# Shaping a minibinder for a Bacilli post-transcriptional regulator

The target is a post-transcriptional regulator from Bacilli.

Target sequence: MNQSHQYGRFYKQVKPALESKIEEFKIFGYEQVKEKELWDYLTKKKWKKPKEEVQMYEIIADILSAKIGDVMNFTTVEAFKLGDFTLDDEEERKELLK

Starting binder: SDDDEEEREAARRRAAERELRENRRLKDDFIERLARRNPEKAKRLKRPFDTVEEIAERDSPVSGLEIYAAAVSEMLREAEEEERRSR

Predicted complex (target, then binder):
């Protein structure tokens, strides 16, 4: 798990909320979203500009209110960036990322 | 004064706690309705909501309770929407 993010120091304390959210996603048929994908979405997109003095309840609430559509969209885009696609054409990449 | 500020904060806390209780009532109703169609899903779905209640029951500041109340409302709205899609 990526612990380098500024909010990584809260990971252990918020892990129950992460686990709860993953179970919620699983119940609605999104079993492919694991804790890693949820944490990556939160740290790389939701908290791209972290607060200097964040409260733990803000972090927990962001986890609990994460929308599956947003997490899935981020995860899909990240998979294209890391996967085997070889699209060097910027226009084709733009169309896939829409 | 300090006494007036404490009274206002206490009122905010009571309001947030009332909202959390109402959200629990609405959640219980949703779970009961879901159980008539899909009892296993209803049983599993109870746990995420129980987790939020446990977190809120810890010694949370008023701002935390207010944010948790909003989060539960959103969780319930999303769950109802996902259930409608699966019909």
């Amino acid at each position: 798990m990526n612990q380098s993010h500024q909010y990584g120091r809260f990971y252990k304390q918020v892990k129950p909320a992460l686990e709860s959210k993953i179970e919620e996603f699983k119940i609605f048929g999104y079993e492919q979203v694991k804790e890693k994908e949820l944490w990556d979405y939160l740290t790389k997109k939701k908290w791209k500009k972290p607060k200097e003095e964040v409260q733990m309840y803000e972090i927990i609430a962001d986890i609990l209110s994460a929308k599956i559509g947003d997490v899935m969209n981020f995860t899909t885009v990240e998979a294209f960036k890391l996967g085997d696609f070889t699209l060097d054409d910027e226009e084709e990449r733009k169309e896939l990322l829409k | 004064s300090d006494d007036d500020e404490e009274e206002r904060e206490a009122a905010r806390r009571r309001a947030a706690e009332r909202e959390l209780r109402e959200n629990r009532r609405l959640k219980d109703d949703f779970i009961e309705r879901l159980a008539r169609r899909n009892p296993e899903k209803a049983k599993r779905l109870k746990r995420p909501f129980d987790t939020v209640e446990e977190i809120a029951e810890r010694d949370s500041p008023v701002s935390g309770l207010e944010i948790y109340a909003a989060a539960v409302s959103e969780m319930l709205r999303e769950a109802e929407e996902e259930e409608r899609r699966s019909r």

None of these binders has been made or tested, so every structure and binding effect is a prediction.

## The binder's second and third helices

Round 1 tries K41R+E74D+E83Q, which sharply reduces predicted binding. In the starting binder, K41 rests against target I27, while E74 and E83 only graze target K67 and F28. These substitutions are chemically mild, yet the variant cannot be placed reliably on the target, and the old contacts do not explain why.

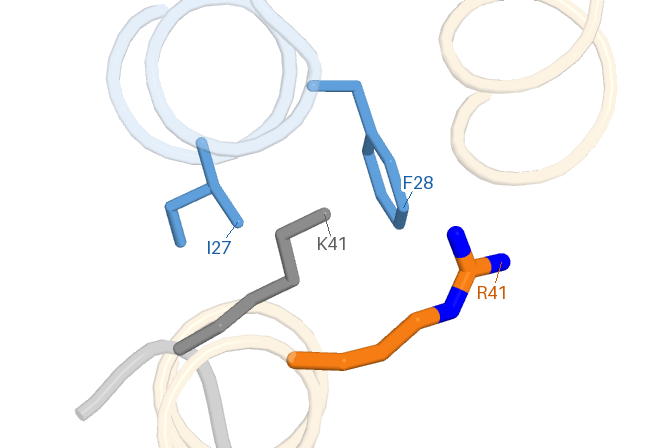
K41R overlaid on the earlier pose, with the old side chain gray, the new one orange, and target I27 and F28 blue. Here and below, any dashes link polar atoms that lie close in one sampled model; the discussion ignores those that don't recur across predictions.

Against the current lead, still the starting design, L45K+G64F+Y68P likely loses heavily on binding. Binder L45 covers target I27 and F28, and binder Y68 covers target Y57 and I60. The variant has no dependable placement, perhaps because it puts a charge into one hydrophobic contact and a helix-breaking proline into the other.

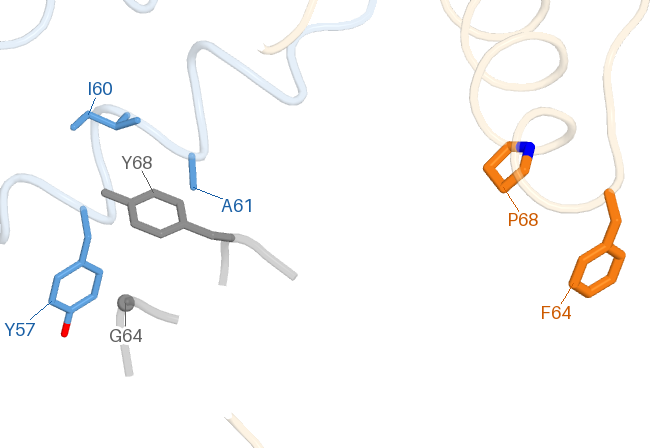
Y68P and G64F overlaid on the earlier pose, near target Y57, I60 and A61.

The T51V+G64F+Y68A variant shows far poorer predicted binding, and its position is uncertain. It removes a hydroxyl beside target S20, adds bulk where glycine skims target Y57, and deletes the ring lying against target Y57 and I60. Crowding or lost packing could be responsible.

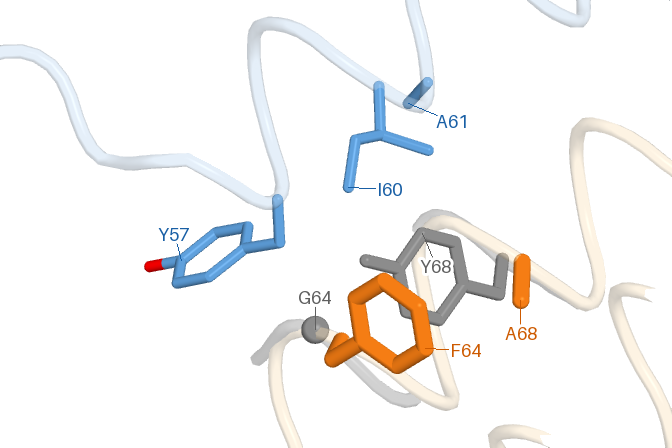
G64F and Y68A overlaid on the earlier pose, near target Y57, I60 and A61.

## Around target E23 and E24

What P48V does is boost predicted binding, and this variant becomes the current lead. The proline, in the binder's second helix, contacts target E24, whereas valine reaches E23 as well. Its compact, branched side chain may fit better here, and it restores a backbone NH that could steady the helix.

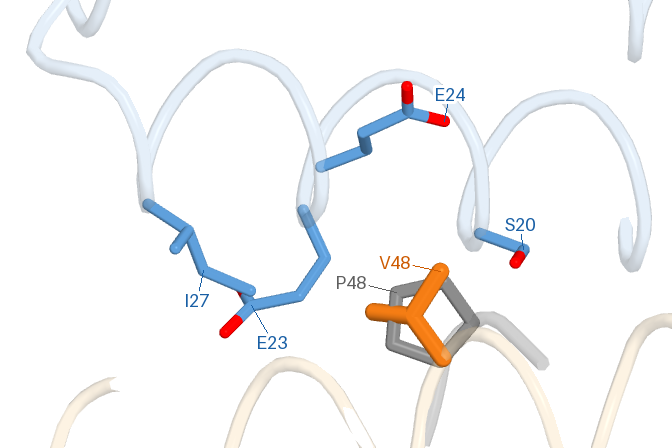
P48V beside target S20, E23, E24 and I27.

Against this new lead, K41R+V48A+A79L likely loses by a wide margin, with no trustworthy pose. Alanine trims the side chain facing target E23 and E24, and leucine enlarges the one facing target F28. K41R also appears in round 1, but neither round isolates it.

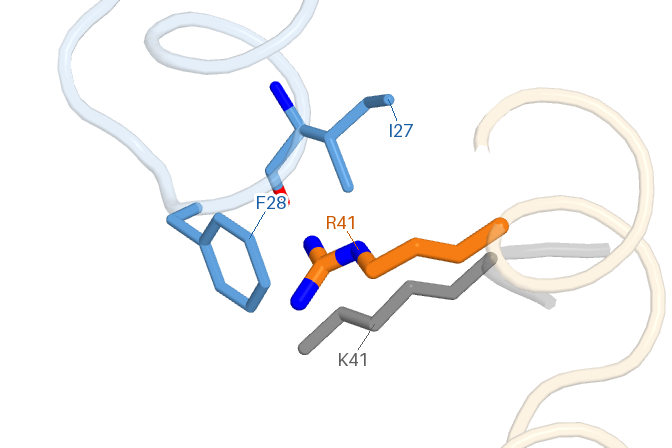
K41R overlaid on the earlier pose, near target I27 and F28.

The V48E+S63I+A71Q variant shows much weaker modelled binding and no clear docking position. Glutamate at binder position 48 would face the acidic target E23 and E24, so repulsion is plausible. The other changes enlarge small side chains lying against target Y57 and A61.

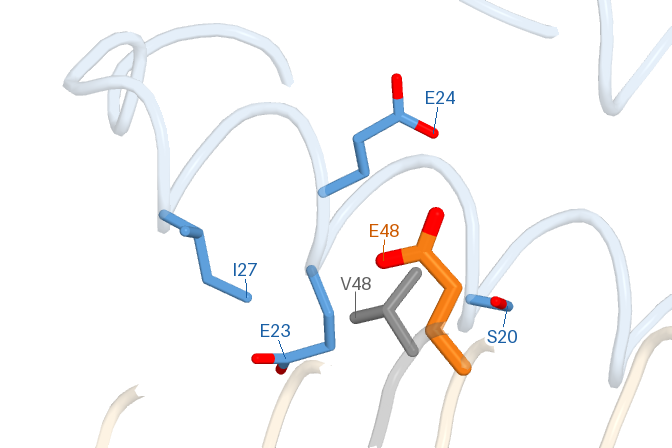
V48E beside target S20, E23, E24 and I27.

In round 7, L45Y+V48A+Y68L greatly reduces expected binding and leaves the pose unresolved. It adds bulk beside target I27 and F28, removes it beside E23 and E24, and gives up a ring that meets target Y57, I60 and A61. Staying largely hydrophobic seems insufficient when shapes change.

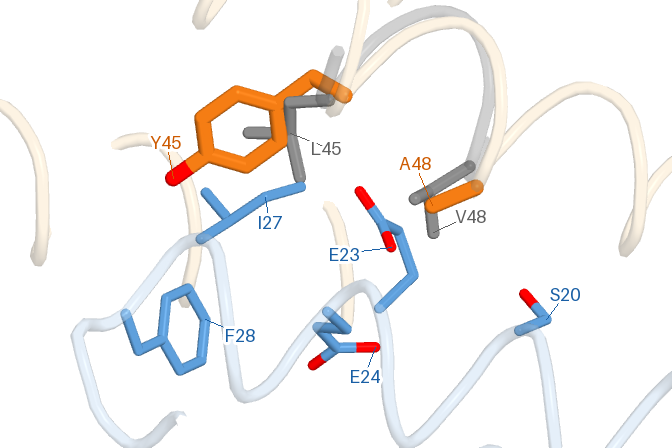
V48A and L45Y near target E23, E24, I27 and F28.

Compared with the current lead, R44Y+V52E+S63T likely binds far less well, and its placement is unclear. Binder R44 forms a salt bridge with target E23, which tyrosine cannot do. V52E also puts a charge against hydrophobic target L64, where shedding water would probably be costly.

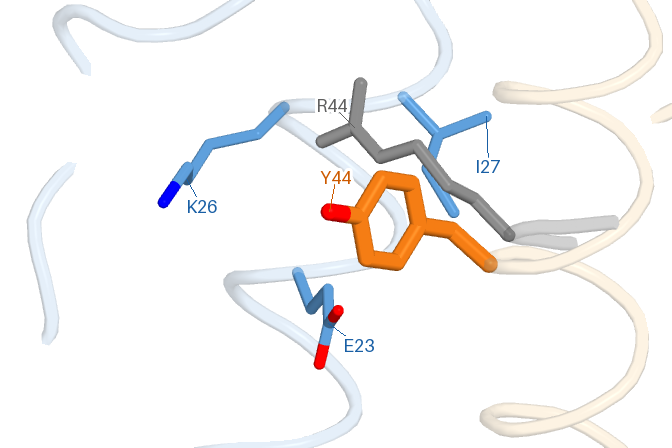
R44Y beside target E23, K26 and I27.

## Across the target's helices, from K67 to P16

The R44G+E74Y+E82M variant shows far poorer predicted binding, without a reliable pose. The replaced residues make salt bridges to target E23 and K67 and a hydrogen bond to target Y30, respectively. Losing these may explain the drop, and glycine may also loosen the helix.

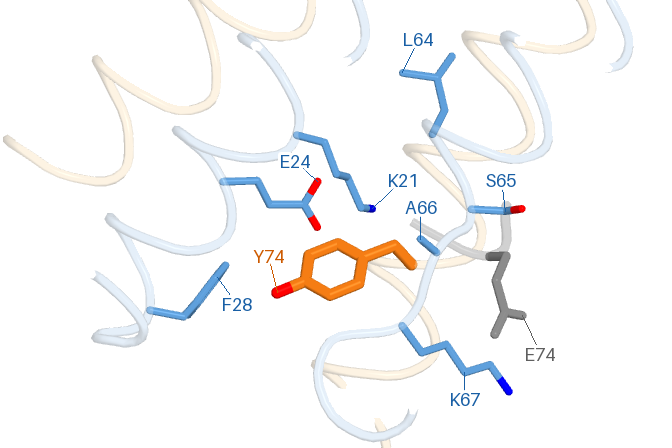
E74Y overlaid on the earlier pose, near target L64, S65 and K67.

What K41Q+V48L+A71S does is cut predicted binding steeply. The original side chains meet target I27, E23 and E24, and A61, but the variant's contacts cannot be assigned. Leucine may be too long for the valine's site, though either accompanying change could be at fault.

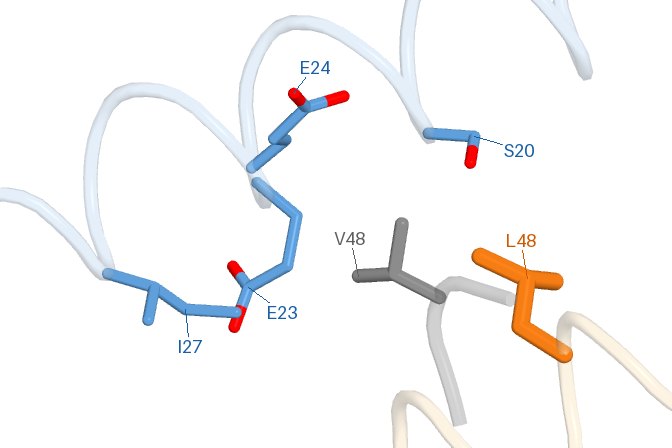
V48L overlaid on the earlier pose, near target S20, E23, E24 and I27.

Against the current lead, I55F+M75R+E82F likely wins on binding, and all three changes are carried forward. Binder F55 keeps the contact with target I60 and extends to P16 and A17. Where methionine simply leans on target L64, binder R75 hydrogen-bonds to that residue's backbone and forms a salt bridge with target E24, despite the nearby positive charges of K21 and K67. Binder F82 retains target F28 but gives up Y30.

Elsewhere, binder V48 and T51 gain contacts around target S20, while binder L45, A71 and E78 lose some packing. Broader coverage and the new salt bridge plausibly outweigh those losses, but no single change can take the credit.

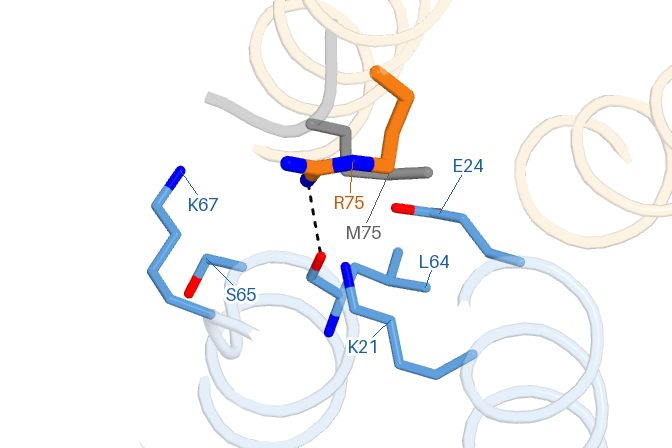
M75R among target K21, E24, L64, S65 and K67.

The F55T+A79L+F82Y variant shows much poorer computed binding, and its pose shifts. Binder T55 loses target P16 and A17 and hardly reaches I60. Binder L79 gains packing with target E24 and F28, and binder Y82 adds target I68, but these apparently cannot compensate for the missing ring.

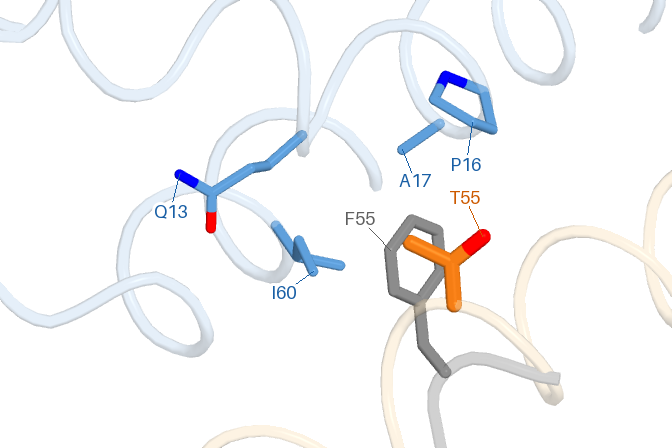
F55T beside target Q13, P16, A17 and I60.

In round 13, I67L+E78F+F82I reduces predicted binding, though less severely. Binder L67 extends from target Y57 to E58 and A61, and binder I82 keeps target F28. Binder F78 trades a salt bridge with target K67 for contact with target F28 and I68. The cost may lie in that trade, or in lost contacts with target P16 and the L64 backbone.

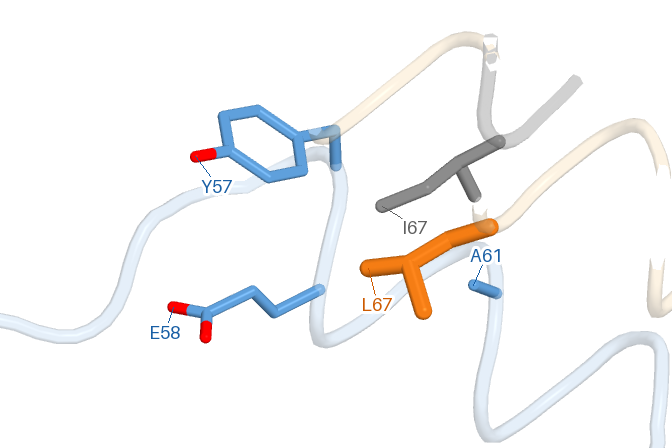
I67L beside target Y57, E58 and A61.

Against the current lead, V48H+R75T+F82S likely loses heavily. The histidine hydrogen-bonds to target S20 and E24 but lacks valine's contact with E23. Threonine forfeits arginine's links to target E24 and L64, and serine lets go of target F28. The shorter side chains probably cannot span the gap.

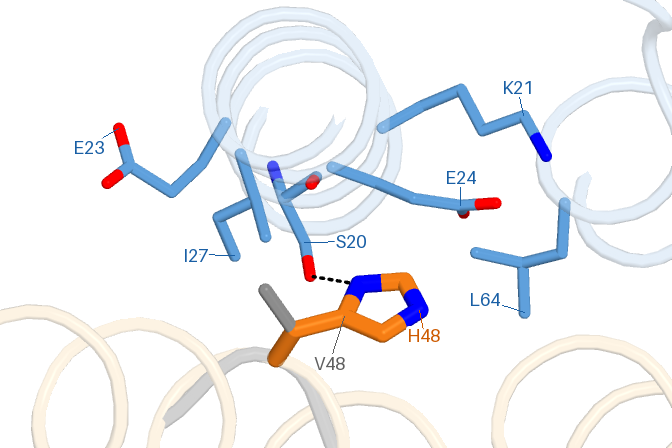
V48H among target S20, K21, E23, E24, I27 and L64.

## The flanks at target I27, K67 and Y57

The R44Q+I67L+Y68W variant shows far weaker predicted binding and cannot be positioned with confidence. Neutral glutamine cannot replace the salt bridge to target E23, and tryptophan may crowd target Y57 and I60. The share of I67L, also beside target Y57, is unknown.

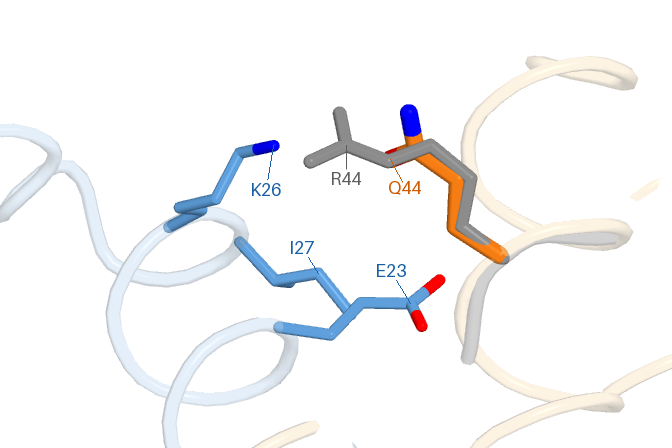
R44Q beside target E23, K26 and I27.

What K41W+P61V+F82I does is lower expected binding sharply. Binder W41 and I82 still meet target I27 and F28, but the loop valine loses proline's contact with target Y57. Binder V48 and V52 also lose contacts with target S20, E24 and L64, suggesting that the disturbance spreads inward.

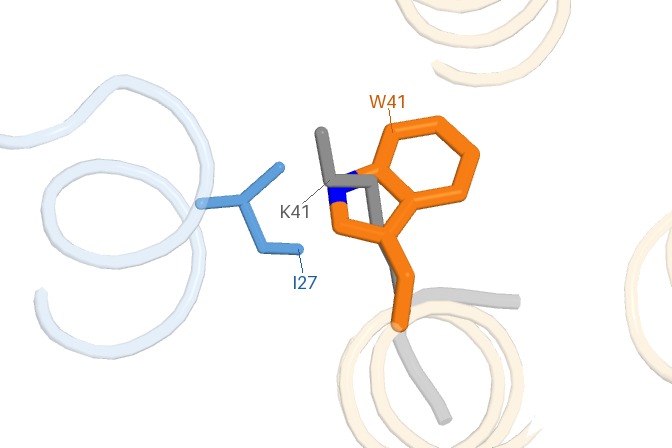
K41W beside target I27.

Compared with the current lead, T51H+E74Q+E78H likely binds much more weakly. Threonine sits against target P16 and S20, whereas histidine only brushes P16. Both salt bridges to target K67 disappear, although binder H78 still touches it. That lysine seems to prefer acidic partners.

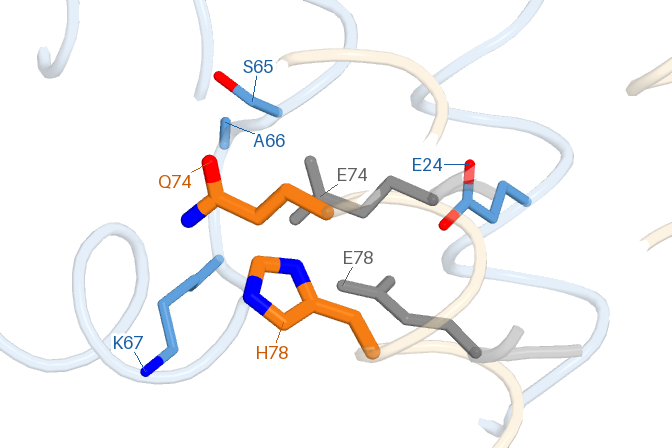
E78H and E74Q near target E24, S65, A66 and K67.

The A10K+P61T+S63D variant shows better predicted binding and becomes the current lead. Binder position 10, in the first helix, has no lasting target contact before or after. Binder T61 makes less contact with target Y57 than proline does, binder D63 keeps serine's contact with that ring, and binder V48 loses its backbone hydrogen bond to target S20. The contacts do not explain the gain.

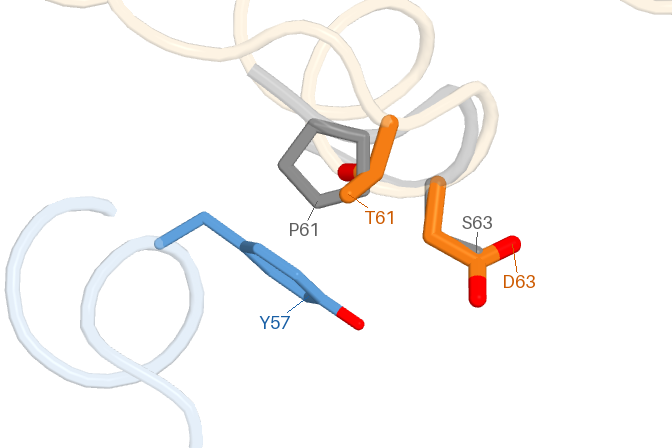
S63D and P61T beside target Y57.

## The whole interface

The best design carries A10K+P48V+I55F+P61T+S63D+M75R+E82F and is predicted to bind far better than the start.

Final binder: SDDDEEEREKARRRAAERELRENRRLKDDFIERLARRNPEKAKRLKRVFDTVEEFAERDSTVDGLEIYAAAVSERLREAEEFERRSR

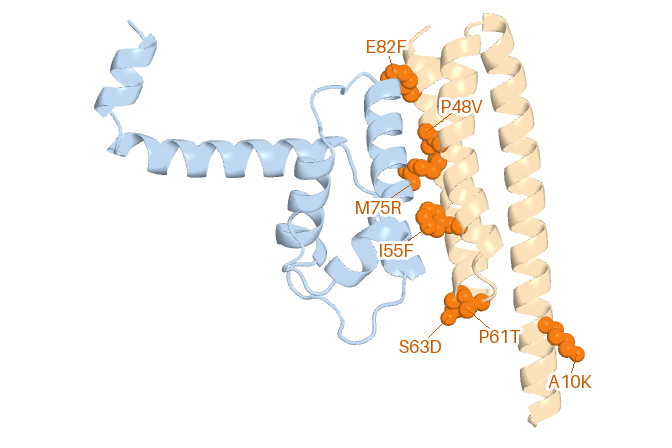
The final complex, with the target pale blue, the binder pale orange, and side chains that differ from the start as orange spheres.

The predictions favor closely fitted packing combined with complementary charges. On the binder's second helix, that means valine at 48 against target E23 and E24, threonine at 51 near target P16 and S20, and phenylalanine at 55 across target P16, A17 and I60. Binder L45 and V52 cover target I27 and L64. On the third helix, binder I67 and Y68 meet target Y57, and binder F82 meets target F28. The favored charges are arginines at binder positions 44 and 75 for target E23 and E24, and glutamates at 74 and 78 for target K67.

The predictions argue against removing those salt bridges, shrinking binder F55, replacing binder Y68, burying charge in hydrophobic contacts, or placing proline in the contacting helices. Only P48V is tried alone, so the other preferences are inferred from combined changes.